# Minibinder swaps against FAD assembly factor SdhE

The target was SdhE from Granulosicoccus, a member of a family that helps attach FAD to succinate dehydrogenase.

Target sequence: MNVEAEKLSKLRWRCRRGMRELDQAMRAYLDDHYVAASADEQALFEELQDLQDPDLFKLISGKAKEARYQIILDKMSFTLASRT

Starting binder, 85 residues: SLNYSLEELKEMVKEMLIRLGLDPDEFFKDMEKIIKEGLKNGKRIREIKDMVFDFMIEKLGSELYGYVDIFHDIFDHLVEIFKNQ

Here is the predicted structure of the unmutated complex.
């Protein structure tokens, strides 16, 4: 649990990219989906956090498609749409 | 968004730093050095962020976990200050 808490804190730290759209999407996934996700999906989220901001923005906004990330991108969109 | 000044944010974590036996002035001096030197050496903001996180976890351990957003606000203020130097 403490090792997972440190990891979650680092992921939370890295969610803040300075663009509202990126920050909201990354935080939504981390808050609602990351802990319950499979290890493979967790690793894909971590890869997504390693992308440069322009590349991440294209994926989150739907301007670029990358099949391997799509499960995470869909969960971001669903979670943001369900928050009102 | 940064609703608090840098000084207000530093004050929010000062008691916790002292409780851990740290000198707040030295703690922030060390954090500022990482950021200032990283920017001077042309490091990406993301790389500097990772270096600052590693510094904070080393000094604060699990106490960091409740203050991540406050420290990120502090980080953002410091980046803006040192970008302009």
């Amino acid at each position: 649990m403490n090792v997972e808490a440190e990891k979650l804190s680092k992921l939370r730290w890295r969610c803040r990219r300075g663009m509202r759209e990126l920050d909201q999407a990354m935080r939504a996934y981390l808050d609602d989906h990351y802990v319950a996700a499979s290890a493979d999906e967790q690793a894909l989220f971590e890869e997504l956090q390693d992308l440069q901001d322009p590349d991440l923005f294209k994926l989150i906004s739907g301007k670029a498609k990358e099949a391997r990330y799509q499960i995470i991108l869909d969960k971001m969109s669903f979670t943001l749409a369900s928050r009102t | 968004s940064l609703n608090y000044s840098l000084e207000e944010l530093k004050e929010m974590v000062k008691e916790m730093l002292i409780r851990l036996g740290l000198d707040p002035d030295e703690f922030f001096k060390d954090m500022e050095k990482i950021i200032k030197e990283g920017l001077k050496n042309g490091k990406r903001i993301r790389e500097i962020k990772d270096m600052v996180f590693d510094f904070m976890i080393e000094k604060l351990g699990s106490e960091l976990y409740g203050y991540v957003d406050i420290f990120h606000d502090i980080f953002d203020h410091l980046v803006e200050i040192f970008k302009n130097q």

The target's site comprised a helical face bearing Trp13, a loop from Arg16 to Gly18, and a patch around Leu51. The binder met it mainly with helix 3 (including positions 45–57) and helix 4 (including 64–76). Binding was never measured, and all structures and outcomes here are computed predictions. Each step altered the best design so far, called the template.

## Lysine 49 to valine, isoleucine 57 to histidine

Binder Lys49 lay against target Trp13 and hydrogen-bonded to the backbone of Trp13 and Arg16, while Ile57 touched target Glu6. Following these swaps, the target was predicted to be bound worse than by the template. Val49 still met Trp13 but lacked the amine that had bonded to the target backbone, a likely cost. His57 only grazed Glu6.

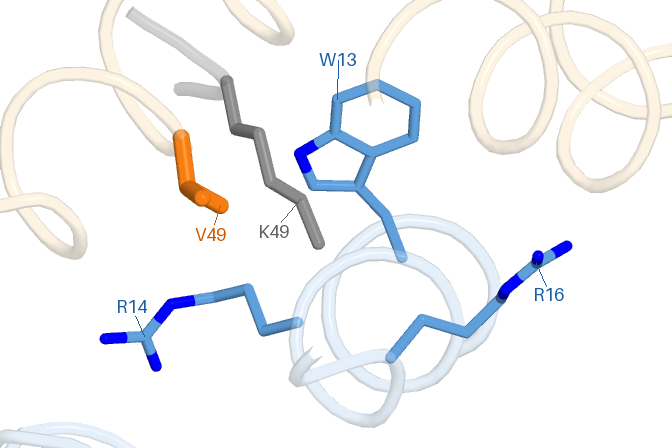
Lysine 49 to valine (old side chain gray, new orange), with target Trp13, Arg14 and Arg16 in blue. Dashes in these pictures mark polar contacts in a single prediction; the discussion ignores those that don't recur across predictions.

## Arginine 44 to threonine, phenylalanine 53 to histidine

Arg44, in a binder loop, grazed target Gln52, and Phe53 covered target Ser9, Lys10 and Trp13. The modelled complex showed improved binding, and both swaps were kept. His53 held the same contacts and added a hydrogen bond to the Lys10 backbone, while Thr44 made no lasting contact. That bond, or less positive charge near a basic site, may have helped.

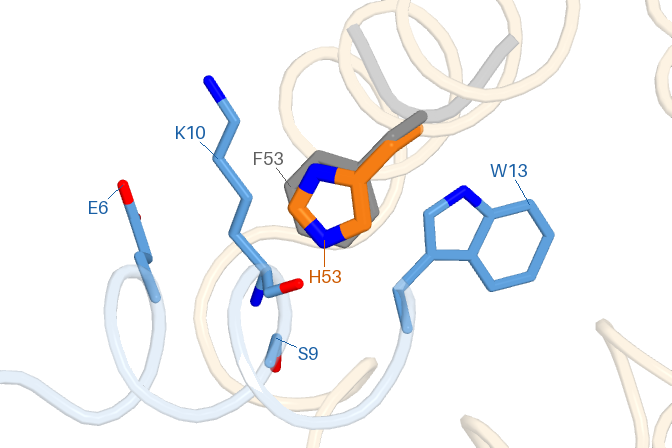
Phenylalanine 53 to histidine, with target Ser9, Lys10 and Trp13.

## Tyrosine 65 to arginine, valine 68 to serine

Binder Tyr65 contacted target Leu8 and Ser9, and Val68 rested on target Ser9, Arg12 and Trp13. This binder was predicted to bind about as strongly as before, so the template stayed. Arg65 sat near the like-charged Arg12, and Ser68 scarcely reached Trp13. A new salt bridge from binder Arg46 to target Asp50 may have compensated.

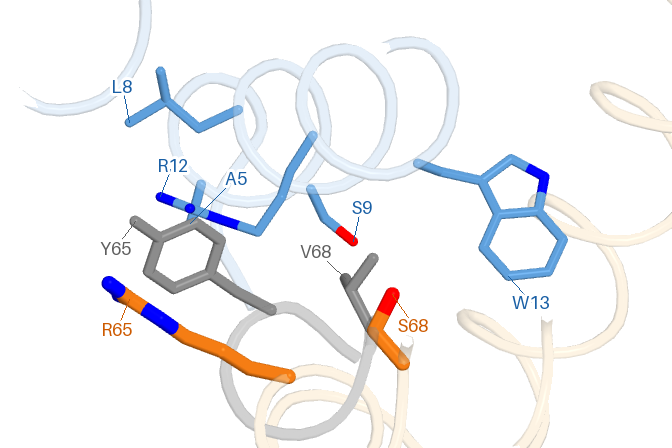
Tyrosine 65 to arginine and valine 68 to serine, with target Ser9, Arg12 and Trp13.

## Arginine 46 to tyrosine, leucine 64 to phenylalanine, aspartate 69 to glutamine

Binder Arg46 bonded to the backbone of target Asp50 and Leu51, Leu64 touched target Ser9, and Asp69 formed salt bridges with target Arg12, Arg16 and Arg27. With these swaps, predicted binding weakened greatly. The binder could not be placed reliably, so its new contacts were unknown. Removing the charge facing three arginines was one plausible cause.

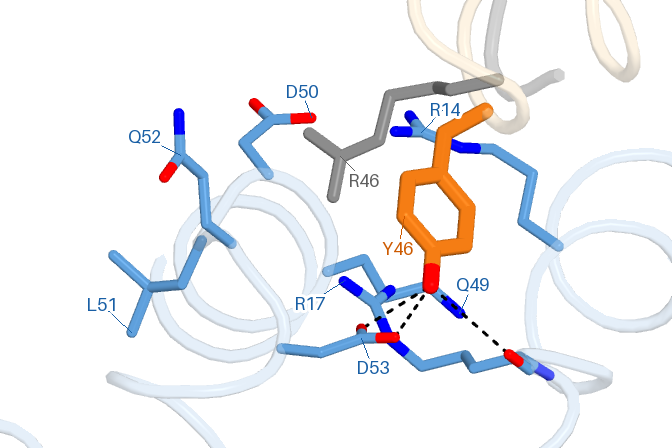
Arginine 46 to tyrosine, with target Arg17, Asp50 and Leu51.

## Methionine 56 to phenylalanine, leucine 64 to aspartate

Binder Met56 leaned on target Trp13, and Leu64 on target Ser9. Against the template, the computed result was far worse. Phe56 still met Trp13, but Asp64 lost hold of the target and binder Lys49 no longer lay against Trp13. The rigid ring may have disturbed the fit around the tryptophan.

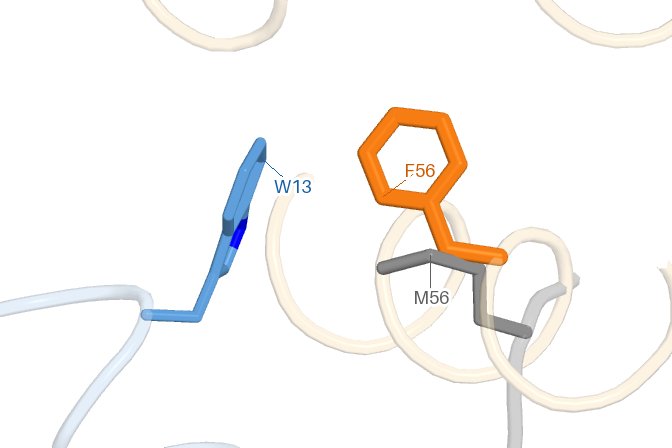
Methionine 56 to phenylalanine, with target Trp13.

## Arginine 46 to asparagine, histidine 53 to tryptophan, histidine 72 to tyrosine

Binder Arg46 bonded to the target backbone but lay near target Arg14 and Arg17. His53 covered target Ser9, Lys10 and Trp13, and His72 touched target Trp13 and Arg16. The target was expected to be bound better than by the template, and all three swaps were carried forward.

Tyr72 reached further, hydrogen-bonding to the backbone of target Arg17 and Gly18. Asn46 kept a bond to target Leu51 without the positive charge, and Trp53 spread a larger ring over the same patch. Any of these could have contributed.

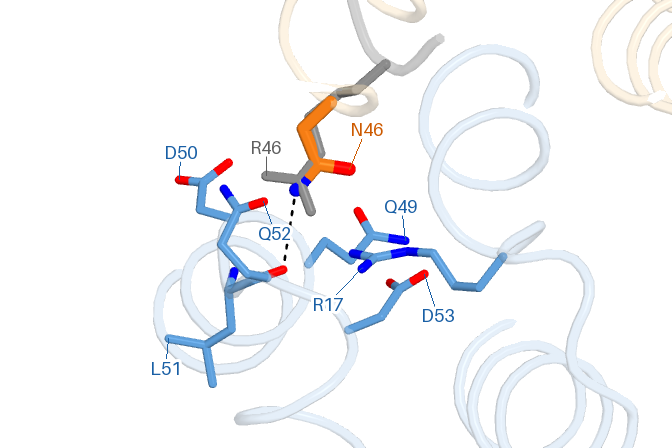
Arginine 46 to asparagine, with target Arg17, Asp50 and Leu51.

## Isoleucine 45 to lysine, isoleucine 57 to leucine

Binder Ile45 had no stable contact, and Ile57 touched target Glu6. The complex showed improved binding in the prediction, and both swaps joined the template. Lys45 brushed target Arg17 and Asp53, Leu57 stayed on Glu6, and binder Lys49 gained a bond to the backbone of target Arg14. These small changes did not clearly explain the gain.

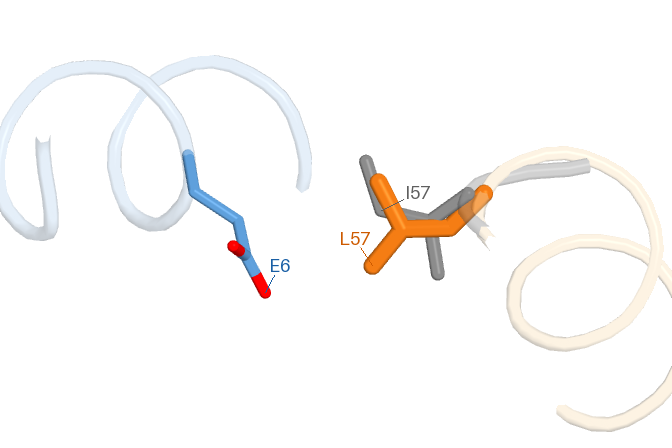
Isoleucine 57 to leucine, with target Glu6.

## Aspartate 50 to glutamate, aspartate 69 to asparagine

Binder Asp50 paired with target Lys10, and Asp69 with target Arg12, Arg16 and Arg27. This binder was predicted to bind more weakly. Glu50 added a salt bridge to target Arg14, but neutral Asn69 made only a hydrogen bond to Arg16. The lost charge pairs probably outweighed the new one.

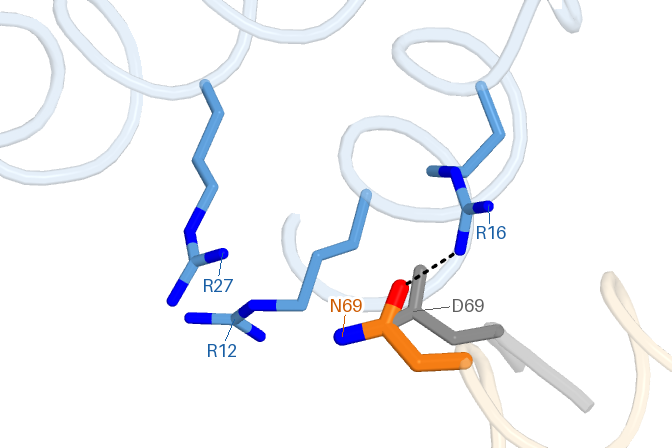
Aspartate 69 to asparagine, with target Arg12, Arg16 and Arg27.

## Tryptophan 53 to leucine, aspartate 73 to serine

Binder Trp53 covered target Ser9, Lys10 and Trp13, while Asp73 paired with target Arg16. With these swaps, modelled binding weakened sharply. Leu53 no longer reached Ser9, and Ser73 made no lasting contact. Both the smaller packing surface and the missing salt bridge may have mattered.

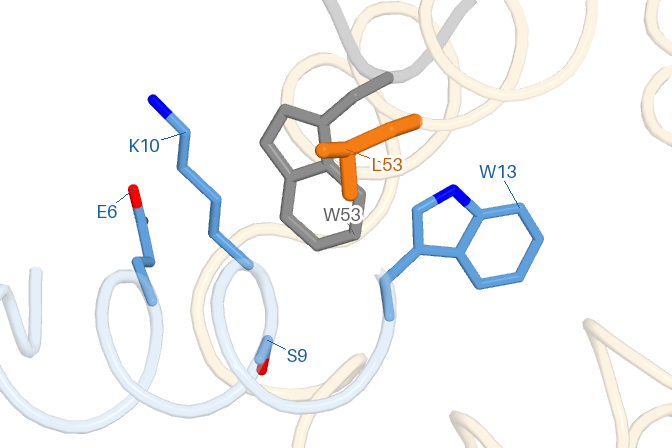
Tryptophan 53 to leucine, with target Ser9, Lys10 and Trp13.

## Phenylalanine 71 to methionine, tyrosine 72 to leucine

Binder Phe71 grazed target Trp13, and Tyr72 spanned Trp13 and the target loop. The pair was computed to be worse than the template. Met71 settled against Trp13, but Leu72 lost target Arg17 and Gly18, presumably because it lacked tyrosine's reach and hydroxyl.

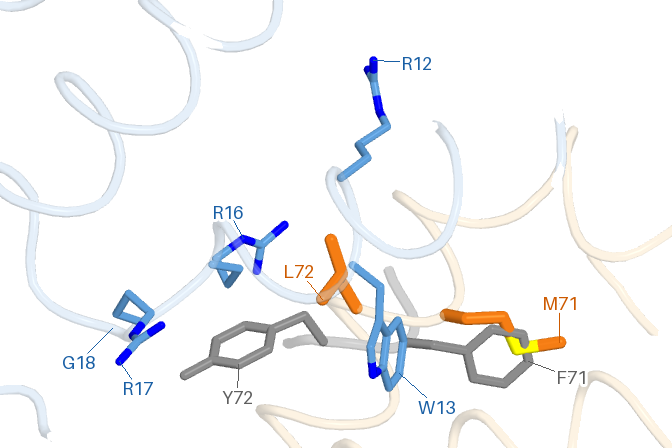
Tyrosine 72 to leucine and phenylalanine 71 to methionine, with target Trp13 and Arg16 to Gly18.

## Aspartate 54 to glutamate, tyrosine 72 to histidine

Binder Asp54 scarcely met target Lys10, while Tyr72 bonded to the backbone of target Arg17 and Gly18. The target was predicted to be bound less well than by the template. Glu54 gained a salt bridge to Lys10, but the shorter His72 bonded to the backbone of target Arg16 instead. The bridge apparently could not replace the wider hold on the loop.

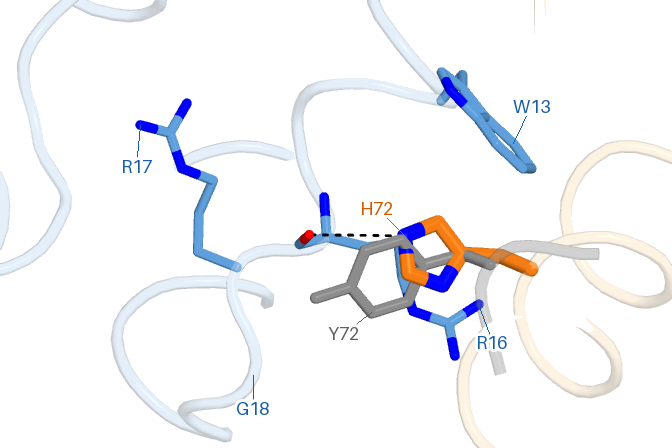
Tyrosine 72 to histidine, with target Trp13 and Arg16 to Gly18.

## Aspartate 54 to glutamate, aspartate 69 to tyrosine

Binder Asp54 brushed target Lys10, and Asp69 bridged target Arg12, Arg16 and Arg27. The modelled complex showed severely impaired binding. Glu54 again paired with Lys10. Tyr69 lay against the arginines and bonded to Arg27, and binder Tyr72 lost target Arg17. Bulk seemed a poor substitute for negative charge here.

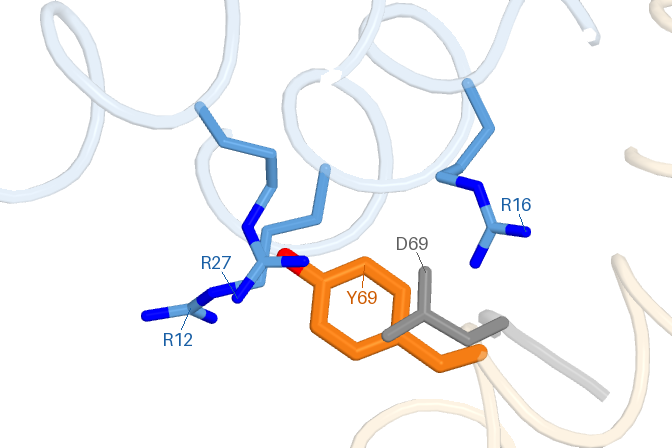
Aspartate 69 to tyrosine, with target Arg12, Arg16 and Arg27.

## Tryptophan 53 to phenylalanine, tyrosine 72 to alanine

Binder Trp53 rested on target Ser9, Lys10 and Trp13, and Tyr72 held the target loop. This binder was expected to bind more weakly. Phe53 kept the same partners, whereas Ala72 lost target Arg17 and Gly18. That loss was a likely cause, though the smaller ring at 53 may also have counted.

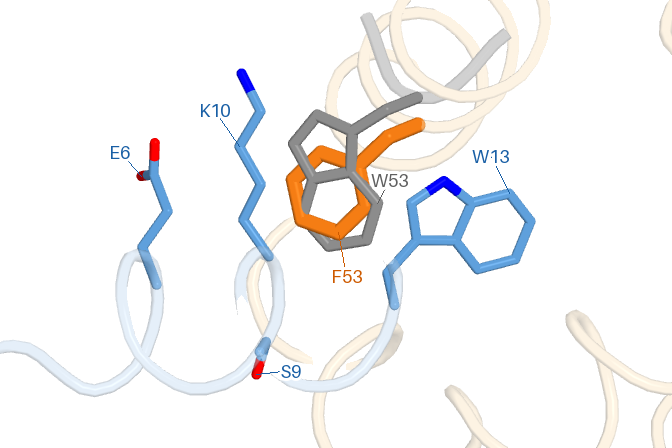
Tryptophan 53 to phenylalanine, with target Ser9, Lys10 and Trp13.

## Asparagine 46 to serine, tyrosine 65 to leucine

Binder Asn46 bonded to the backbone of target Asp50 and Leu51, and Tyr65 covered target Ala5, Glu6 and Ser9. With these swaps, predicted binding fell steeply. Ser46 had no stable contact and Leu65 lost Glu6, which probably loosened both ends of the interface.

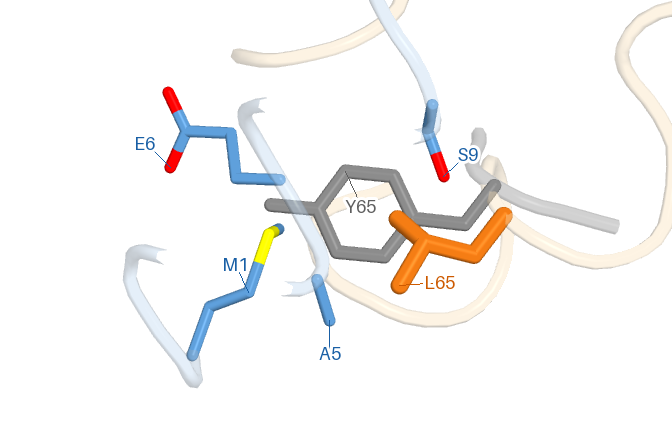
Tyrosine 65 to leucine, with target Ala5, Glu6 and Ser9.

## Lysine 49 to glutamate, phenylalanine 71 to serine

Binder Lys49 bonded to the backbone of target Trp13, Arg14 and Arg16, while Phe71 grazed Trp13. The prediction was far worse than for the template. Glu49 still touched Trp13 but lost those bonds, as expected of a carboxylate, which cannot donate to backbone carbonyls. Ser71 still grazed Trp13, though losing the ring might have weakened the binder's own packing.

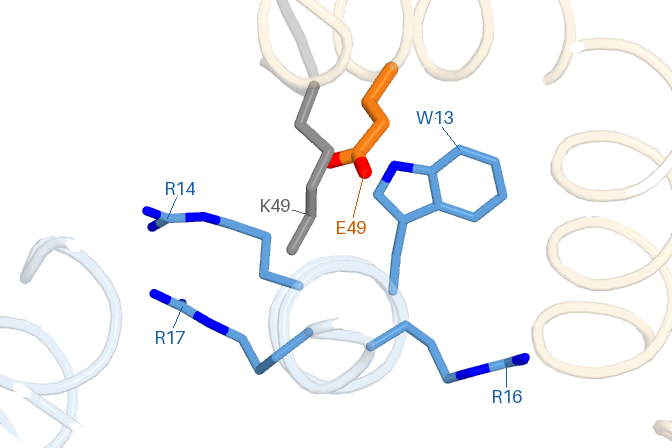
Lysine 49 to glutamate, with target Trp13, Arg14 and Arg16.

## Lysine 45 to glutamate, lysine 49 to glutamine, tyrosine 65 to leucine

Binder Lys45 brushed target Arg17 and Asp53, Lys49 held the target backbone around Trp13, and Tyr65 covered target Ala5, Glu6 and Ser9. The target was predicted to be bound far worse than by the template. Glu45 and Gln49 both engaged target Arg16, and Leu65 traded Ser9 for target Met1. Binder Asp69 lost Arg16 and binder Tyr72 lost Trp13, suggesting that the new contacts displaced more useful ones.

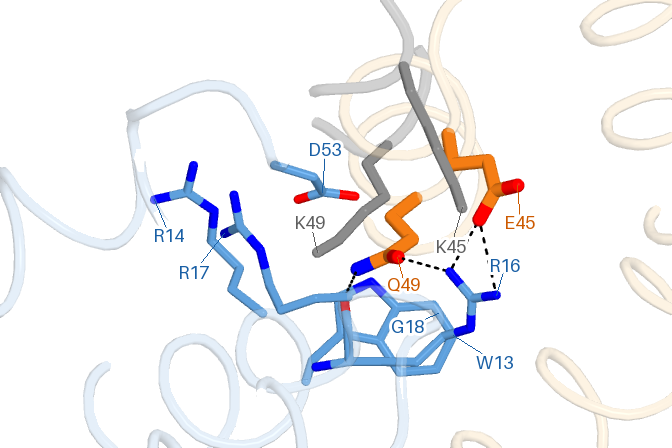
Lysine 49 to glutamine and lysine 45 to glutamate, with target Trp13, Arg16 and Arg17.

## The final template

The best design arose in the seventh step and carried Thr44, Lys45, Asn46, Trp53, Leu57 and Tyr72. It was predicted to bind far better than the start, with a confidently modelled interface.

Final sequence: SLNYSLEELKEMVKEMLIRLGLDPDEFFKDMEKIIKEGLKNGKTKNEIKDMVWDFMLEKLGSELYGYVDIFYDIFDHLVEIFKNQ

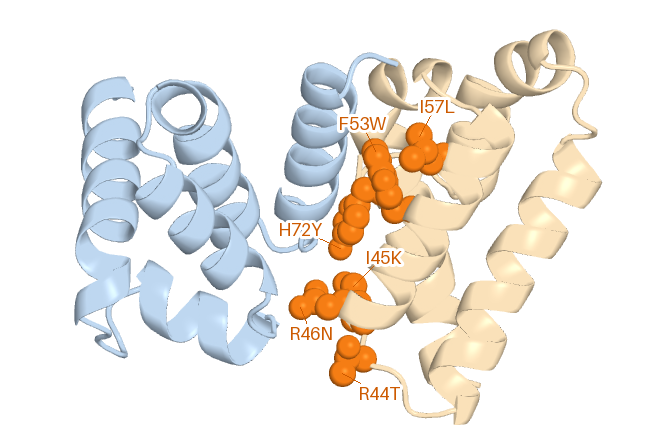
The final complex, with the target pale blue, the binder pale orange and side chains changed from the start as orange spheres.

## What the target wanted

No swap was tested alone, so these preferences were inferred. The predictions favored surrounding target Trp13 with nonpolar binder side chains at 52, 56, 68 and 75, plus an aromatic ring at 53. They favored aspartates at binder positions 69 and 73 against the target's arginines. They also favored hydrogen-bonding side chains long enough to reach the target backbone, namely binder Asn46, Lys49 and Tyr72.

The binder changes to avoid, each seen only in designs predicted to bind worse, were removing the acid at 69 or 73, replacing Lys49, shortening Tyr72, and placing leucine at 53 or 65. New salt bridges elsewhere did not rescue such designs.